User: The target is a glyoxalase from Actinomycetes, and the binder is a nanobody.

Target: MSSELRPKLLVSDADSAIDFYTQALGAELILRIADDHGVVNHAELTLDSVVFALAQSVEEWGWNDPESVGGSPVLIMLTVSDPDATVGHMVKHGAELVIPVDNRPYGKRQGRVKDPFGHLWVISGEPR

Starting nanobody: EVQLVESGGGLVQAGGSLRLSCVASGITGNLDFMAWYRQPPGNERDWVATIGPDTIRYADSVKGRFTVSRDNAKNTLYLQMNSLEPEDTATYYCWDIDRTIWGQGTLVTVSS

Structure prediction before any mutation:
């Protein structure tokens, strides 16, 4: 038996987040469950072999997005083949560069970005 | 294995009432984040209602006629449907938002 970890990102605007992750990361939307008012309670995206989920924040349920609570308590590490290109695409689509991509003394090439919804990403890959 | 099983569907005349049940088995915890959806014949699945711990929301088309309730002691979600119209004809599904599972559905047919 193997374990699987699937984060569910809470965002202020789920459809805008879907557009961002598909355009900036090349993710593919595979499931979207919403009400008649466009509130997405569950969506799933694939990125290569990784599946992650997202949903519209709902304060009454304690589903708070990072912007509403003043930051994110989580750093999401995504390993990619080209961290320079991935960070560049994210910034082009509205992410904020927090730490520029560079080779790190521990043997990885990494940068840190905050996406438009306040989630923090460490984009990691192999040195050039 | 977690399962949701809907029941209570059937044939009813316009203006009538039905009460649907969605019984959850194999769960740990409560049914805190649930929804009802329906799929009319030949159409996509439409949202009917969502129930959270402290909130209930309804589609405009069913407000005032349908009522969602939950009995956590019985692991059961209910949909009371009153003043049924032929447009309410559909297969009704419950959806567990946290566990990301659908029930198998129960058919409601409303005749004029």
């Amino acid at each position: 038996m193997s374990s699987e970890l699937r984060p569910k990102l809470l965002v202020s605007d789920a459809d805008s987040a879907i557009d961002f992750y598909t355009q900036a990361l090349g993710a593919e939307l595979i499931l979207r469950i919403a009400d008649d008012h466009g509130v997405v309670n569950h969506a799933e995206l694939t990125l290569d072999s990784v599946v992650f989920a997202l949903a519209q924040s709902v304060e009454e349920w304690g589903w708070n997005d990072p912007e509403s609570v003043g930051g994110s308590p989580v750093l999401i590490m995504l390993t990619v083949s080209d961290p320079d290109a991935t960070v560049g695409h994210m910034v082009k689509h509205g992410a904020e560069l927090v730490i520029p991509v560079d080779n790190r003394p521990y043997g990885k090439r990494q940068g840190r970005v905050k996406d438009p919804f306040g989630h923090l990403w460490v984009i990691s890959g192999e040195p050039r | 294995e977690v399962q949701l099983v809907e029941s209570g569907g059937g044939l009813v005349q316009a203006g009538g009432s039905l009460r649907l049940s969605c019984v959850a088995s194999g769960i740990t915890g409560n049914l805190d984040f649930m929804a009802w959806y329906r799929q009319p014949p030949g159409n996509e699945r439409d949202w009917v209602a969502t129930i959270g711990p402290d909130t209930i929301r309804y589609a405009d088309s069913v407000k005032g006629r349908f009522t969602v309730s939950r009995d956590n002691a019985k692991n059961t979600l209910y949909l009371q449907m009153n003043s049924l119209e032929p447009e309410d004809t559909a297969t009704y599904y419950c959806w567990d938002i946290d566990r990301t599972i659908w029930g198998q559905g129960t058919l409601v047919t409303v005749s004029s």

Where do they meet?

Expert: The site spans the target's strand residues Ile33, Ala34, Asn41 and His42, loop residues Asp35 to His37 and Trp63, and helical Glu60 and Trp61. All three nanobody CDRs reach Trp61, while the framework covers Ile33 to His37. Numbering is sequential along each chain, not by antibody convention. Every structure and effect here is predicted, and nothing is measured.

User: What do p.Thr50Ser and p.Arg57Pro do in the nanobody's CDR2?

Expert: The modelled interaction gets weaker. Originally, Thr50 rests against target Trp61, while Arg57 forms a salt bridge with target Asp35 and a hydrogen bond to His37. Proline can make neither bond, but the mutant has no reliable pose to show what is lost.

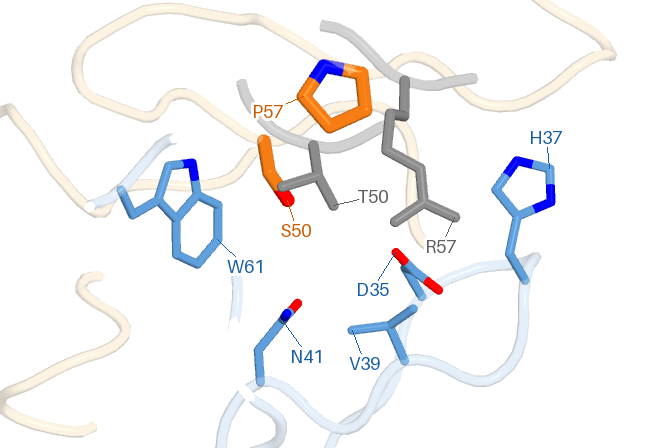
p.Thr50Ser and p.Arg57Pro near target Asp35, His37 and Trp61, with old side chains gray, new ones orange and target residues blue. Throughout, dashed lines are the polar contacts of just the one model drawn; only those that persist from model to model count as bonds in the text.

User: And p.Ile97Gly with p.Asp98Glu, in CDR3?

Expert: The pair is computed to be unfavorable. Ile97 sits against target Asn41, Trp61 and Trp63, whereas Asp98 only grazes Trp63. Losing isoleucine's hydrophobic bulk is the likelier cause, though the mutant's placement is uncertain.

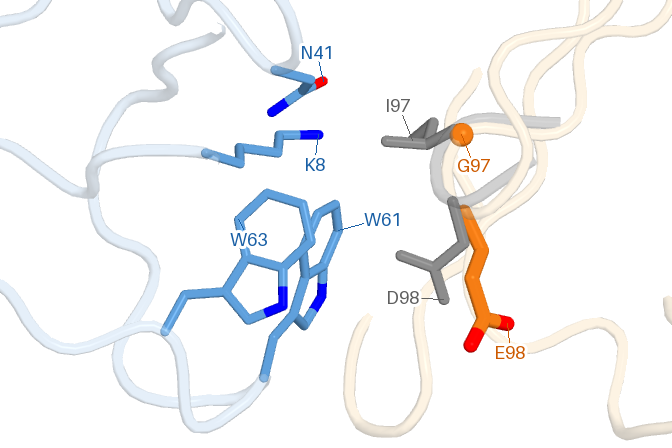
p.Ile97Gly and p.Asp98Glu, overlaid on the earlier pose, near target Asn41, Trp61 and Trp63.

User: What about p.Arg57Leu alone?

Expert: It is predicted to destabilize the complex. No dependable pose emerges, but leucine offers neither a charge for target Asp35 nor a hydrogen bond for His37, suggesting that arginine's polar end matters.

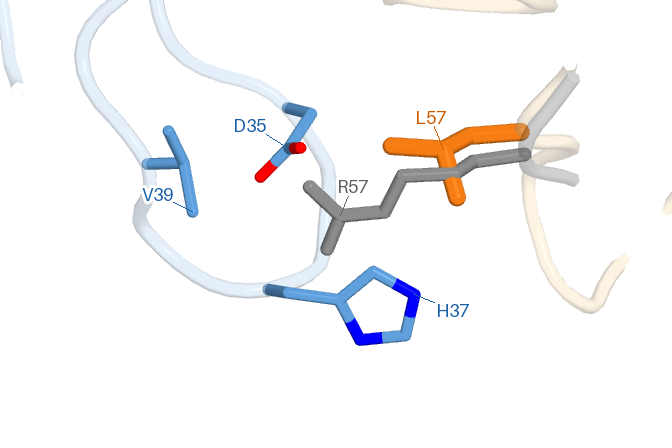
p.Arg57Leu beside target Asp35 and His37.

User: How do p.Phe33Tyr in CDR1 and p.Asp54Ser in CDR2 fare?

Expert: The modelled interaction gets stronger, making this the current lead. Tyr33 keeps phenylalanine's packing against target Trp61 and adds a hydrogen bond to its backbone. Binder position 54 makes no lasting contact either way, although removing a negative charge near an acidic site may also help.

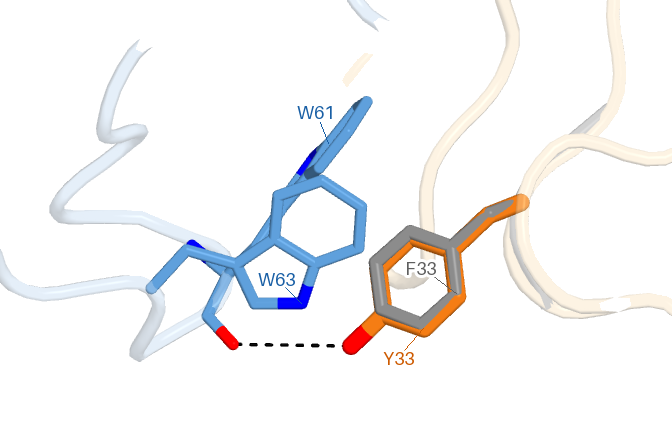
p.Phe33Tyr beside target Trp61 and Trp63.

User: What happens with p.Thr50Ser and p.Pro53Ser?

Expert: They are predicted to be severely damaging. Both original residues lie against target Trp61, and serines would offer its ring less nonpolar surface. That is an inference, since the mutant cannot be placed reliably.

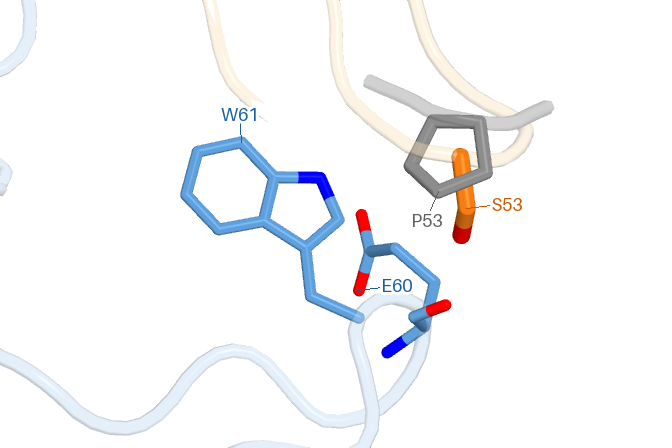
p.Pro53Ser near target Glu60 and Trp61.

User: And p.Thr50Ile with p.Gly52Val?

Expert: The modelled interaction gets much weaker. In the current lead, Thr50 meets target Trp61 and Gly52 just brushes it. Two larger side chains may crowd that ring, though their arrangement is unresolved.

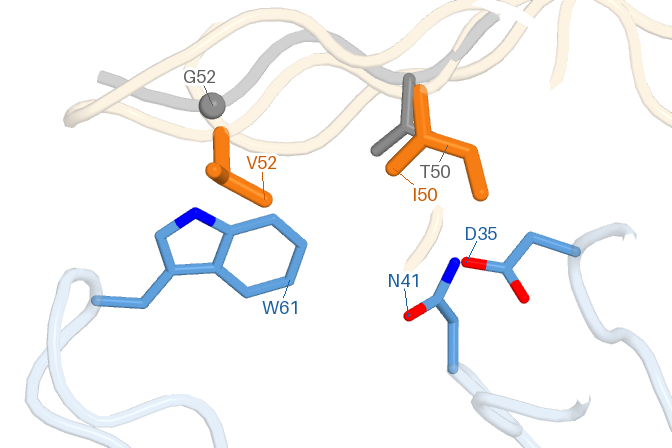
p.Thr50Ile and p.Gly52Val, overlaid on the earlier pose, near target Asp35, Asn41 and Trp61.

User: What does p.Gly52Arg do by itself?

Expert: It is computed to be highly unfavorable, leaving no trustworthy pose. The space that glycine occupies beside target Trp61 probably cannot hold a long, charged side chain.

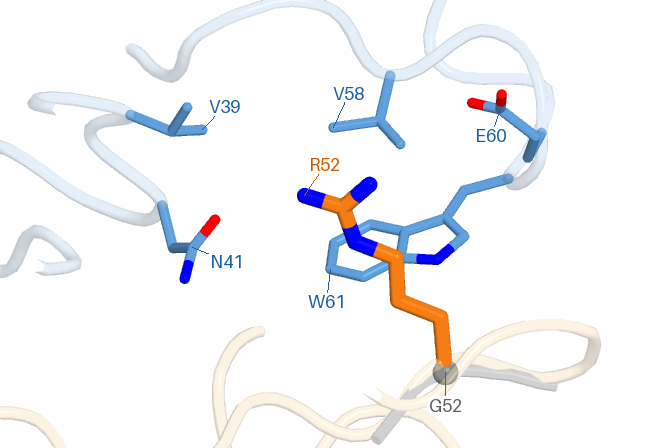
p.Gly52Arg, overlaid on the earlier pose, near target Asn41, Glu60 and Trp61.

User: How about p.Asp98Glu and p.Thr100Arg in CDR3?

Expert: Together they are predicted to destabilize the complex. Beforehand, Asp98 skims target Trp63 and Thr100 leans on target His42. Arginine may be too bulky there, but the new geometry is uncertain and neither mutation is isolated.

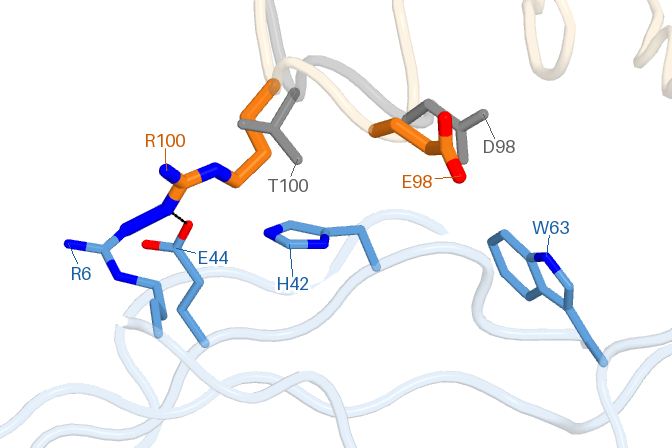
p.Thr100Arg and p.Asp98Glu near target Arg6, His42, Glu44 and Trp63.

User: What comes of p.Thr50His with p.Trp95His?

Expert: The modelled interaction becomes far weaker, without a credible pose. Histidine could crowd target Trp61 where Thr50 fits, and in CDR3 it would cover less of target Ile33 and His42 than Trp95 does.

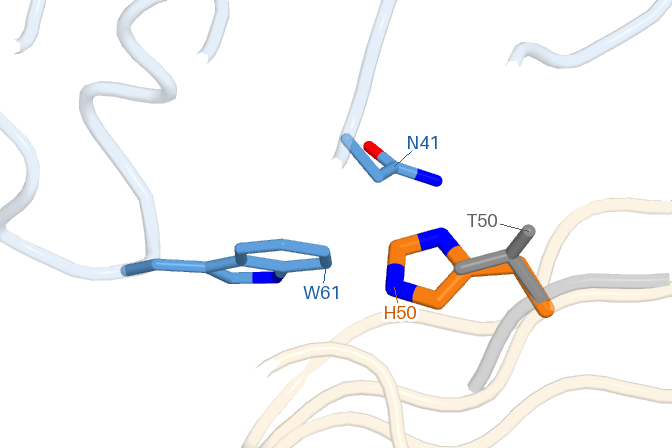
p.Thr50His, overlaid on the earlier pose, near target Asn41 and Trp61.

User: And p.Tyr33His with p.Gly52Tyr?

Expert: This pair is predicted to be very damaging. Tyr33's hydrogen bond to the target's Trp61 backbone is at risk, and a large ring replaces glycine beside that same residue. The mutant's position is unclear, but crowding would fit the p.Gly52Arg result.

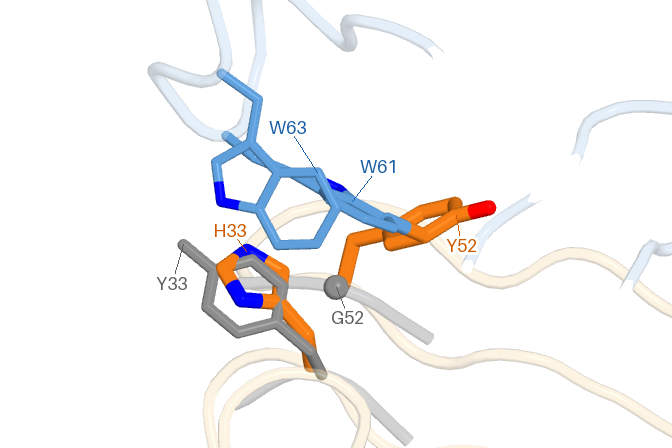
p.Tyr33His and p.Gly52Tyr near target Trp61 and Trp63.

User: What about p.Pro53Asp and p.Thr55Ser in CDR2?

Expert: They are predicted to stabilize the complex, and both join the current lead. Thr55 lies against target Glu60 and hydrogen-bonds to Trp61; Ser55 instead makes hydrogen bonds to Glu60, including through its backbone, and binder Ser54 bonds to Glu60 too. Asp53 only grazes those target residues, so the new polar network plausibly outweighs proline's lost packing on Trp61.

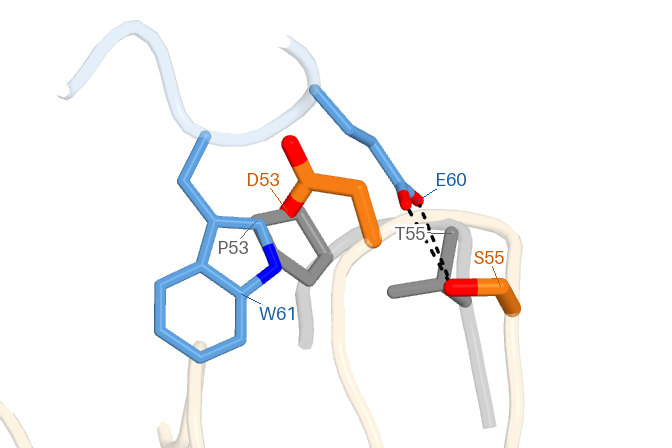
p.Thr55Ser and p.Pro53Asp beside target Glu60 and Trp61.

User: How does p.Tyr33His fare with p.Ala59Ser?

Expert: The combination is computed to be favorable and becomes the current lead. His33 lies against target Trp61 as tyrosine does, while Ser59 in CDR2 hydrogen-bonds to target Asp36, which alanine hardly reaches. Binder Asp53 gains packing and a backbone hydrogen bond with target Glu60 despite their like charges, and binder Tyr37 loses a bond to target Asn41. Neither mutation can take sole credit.

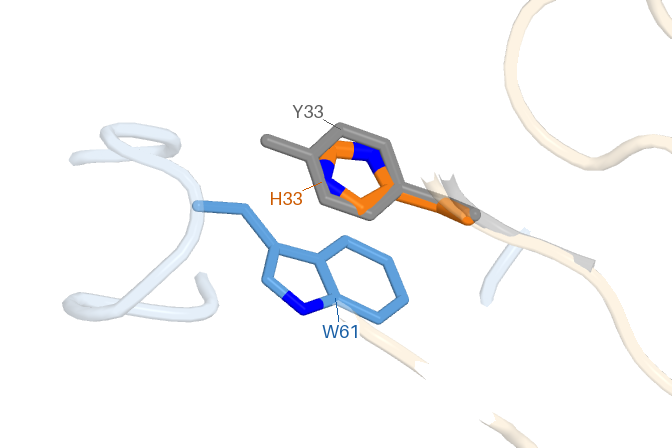
p.Tyr33His beside target Trp61.

User: What does p.Gly52Asp do?

Expert: The modelled interaction gets weaker. Unlike glycine, Asp52 packs against target Trp61 and hydrogen-bonds to it, but it brings negative charge near target Glu60. Binder Thr50 also loses its Trp61 packing, and Asp53 its hold on Glu60. Repulsion and displaced neighbors seem to outweigh the gains.

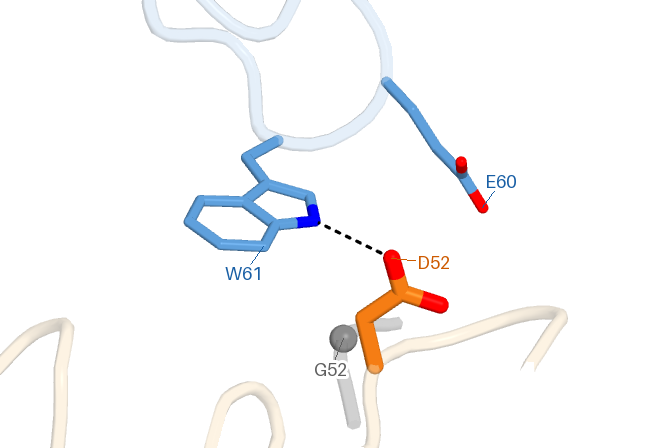
p.Gly52Asp beside target Glu60 and Trp61.

User: And p.Thr50Ile on its own?

Expert: It is predicted to destabilize the complex greatly, and no reliable pose results. Isoleucine replaces threonine's hydroxyl with a larger hydrocarbon group, so the fit against target Trp61 may depend on size, polarity or both.

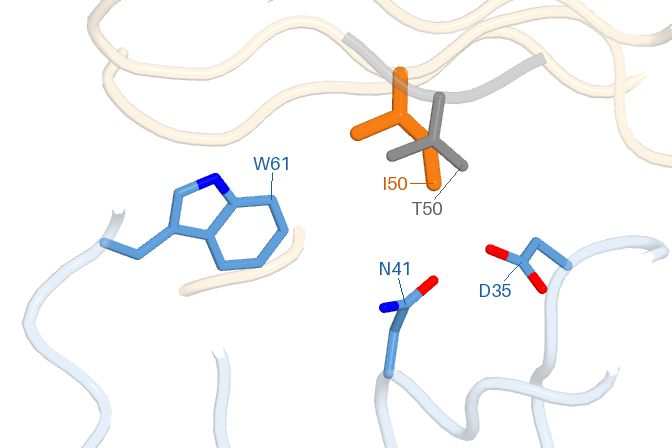
p.Thr50Ile near target Asp35, Asn41 and Trp61.

User: What about p.His33Pro with p.Thr100Asn?

Expert: They are computed to be unfavorable. Pro33 still meets target Trp61, and Asn100 still meets target His42. Binder Trp95 gains packing on target Asn41, binder Asp98 bonds to target Trp63, and Asp53's charge is no longer close to target Glu60. These contacts do not explain the decline.

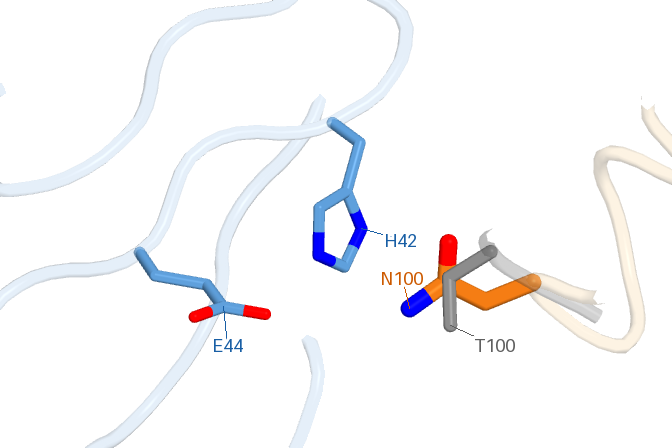
p.Thr100Asn near target His42 and Glu44.

User: How does p.Thr100Ala fare?

Expert: It is predicted to be advantageous and enters the current lead. Alanine preserves the contact with target His42. Elsewhere, binder Tyr37 regains its bond to target Asn41, Asp53 settles against target Trp61, and Ile97 gains a backbone hydrogen bond to target Lys8. The smaller side chain may let the nanobody seat better.

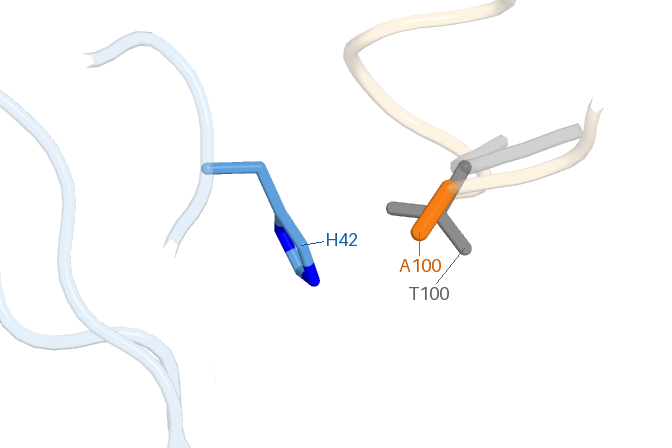
p.Thr100Ala beside target His42.

User: And p.Ile97Thr?

Expert: The modelled interaction gets much weaker. Threonine retains the bond to target Lys8 and the contacts with Asn41, Trp61 and Trp63. However, binder Tyr37 and Trp95 lose hydrogen bonds to Asn41, and binder Asp53 loses its Trp61 packing. A smaller, polar residue probably suits the two tryptophans poorly, loosening the surrounding interface.

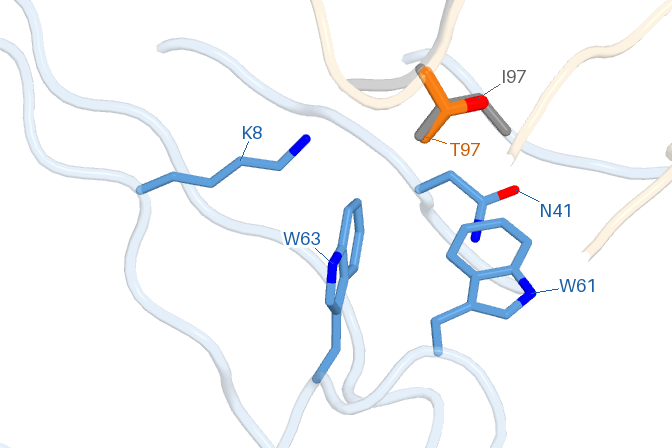
p.Ile97Thr among target Lys8, Asn41, Trp61 and Trp63.

User: What do p.Asp53Pro and p.Ser59Ala do?

Expert: They are predicted to be tolerated, with essentially no change, so the current lead stays. Asp53's packing on target Trp61 and Ser59's bond to target Asp36 both fade to glancing contacts. Neither seems essential, although opposing effects could cancel.

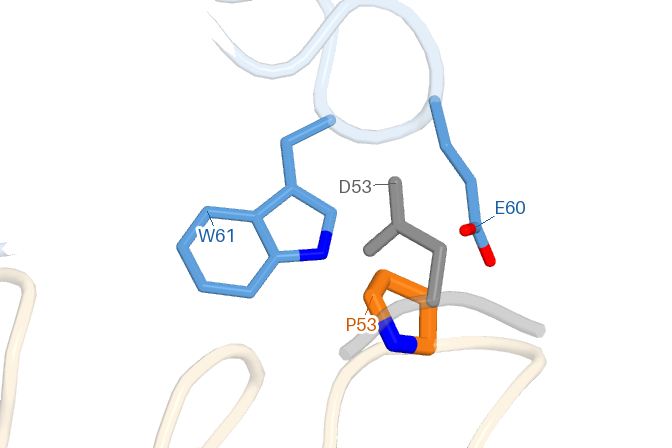
p.Asp53Pro beside target Glu60 and Trp61.

User: Which design is best overall?

Expert: It carries p.Phe33His, p.Pro53Asp, p.Asp54Ser, p.Thr55Ser, p.Ala59Ser and p.Thr100Ala. Its modelled interaction is far stronger than the starting one, and its interface is predicted with confidence.

Final nanobody: EVQLVESGGGLVQAGGSLRLSCVASGITGNLDHMAWYRQPPGNERDWVATIGDSSIRYSDSVKGRFTVSRDNAKNTLYLQMNSLEPEDTATYYCWDIDRAIWGQGTLVTVSS

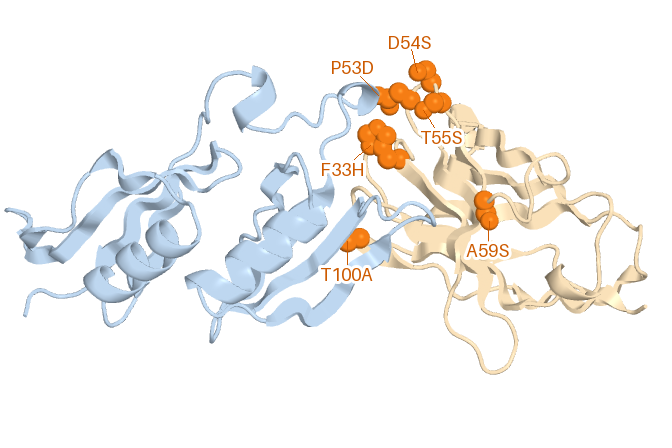
The whole final complex, with the target pale blue, the binder pale orange and side chains that differ from the start as orange spheres.

User: What does this target want from a binder?

Expert: The predictions favor a close fit around target Trp61, with a ring at binder position 33, threonine at 50, glycine at 52 and hydrophobic isoleucine at 97. They also favor polar partners for the target's acids: binder Arg57 for Asp35, and serines at 54 and 55 for Glu60. Small alanine at binder position 100 suits target His42. Binder Tyr37, Trp47, Trp95 and Trp102 supply aromatic cover for the target's strands and adjoining loop, though none is varied alone, while positions 53 and 59 appear more forgiving.

The predictions argue against removing Arg57's charge, making Ile97 smaller or polar, and adding bulk at binder positions 50 and 52.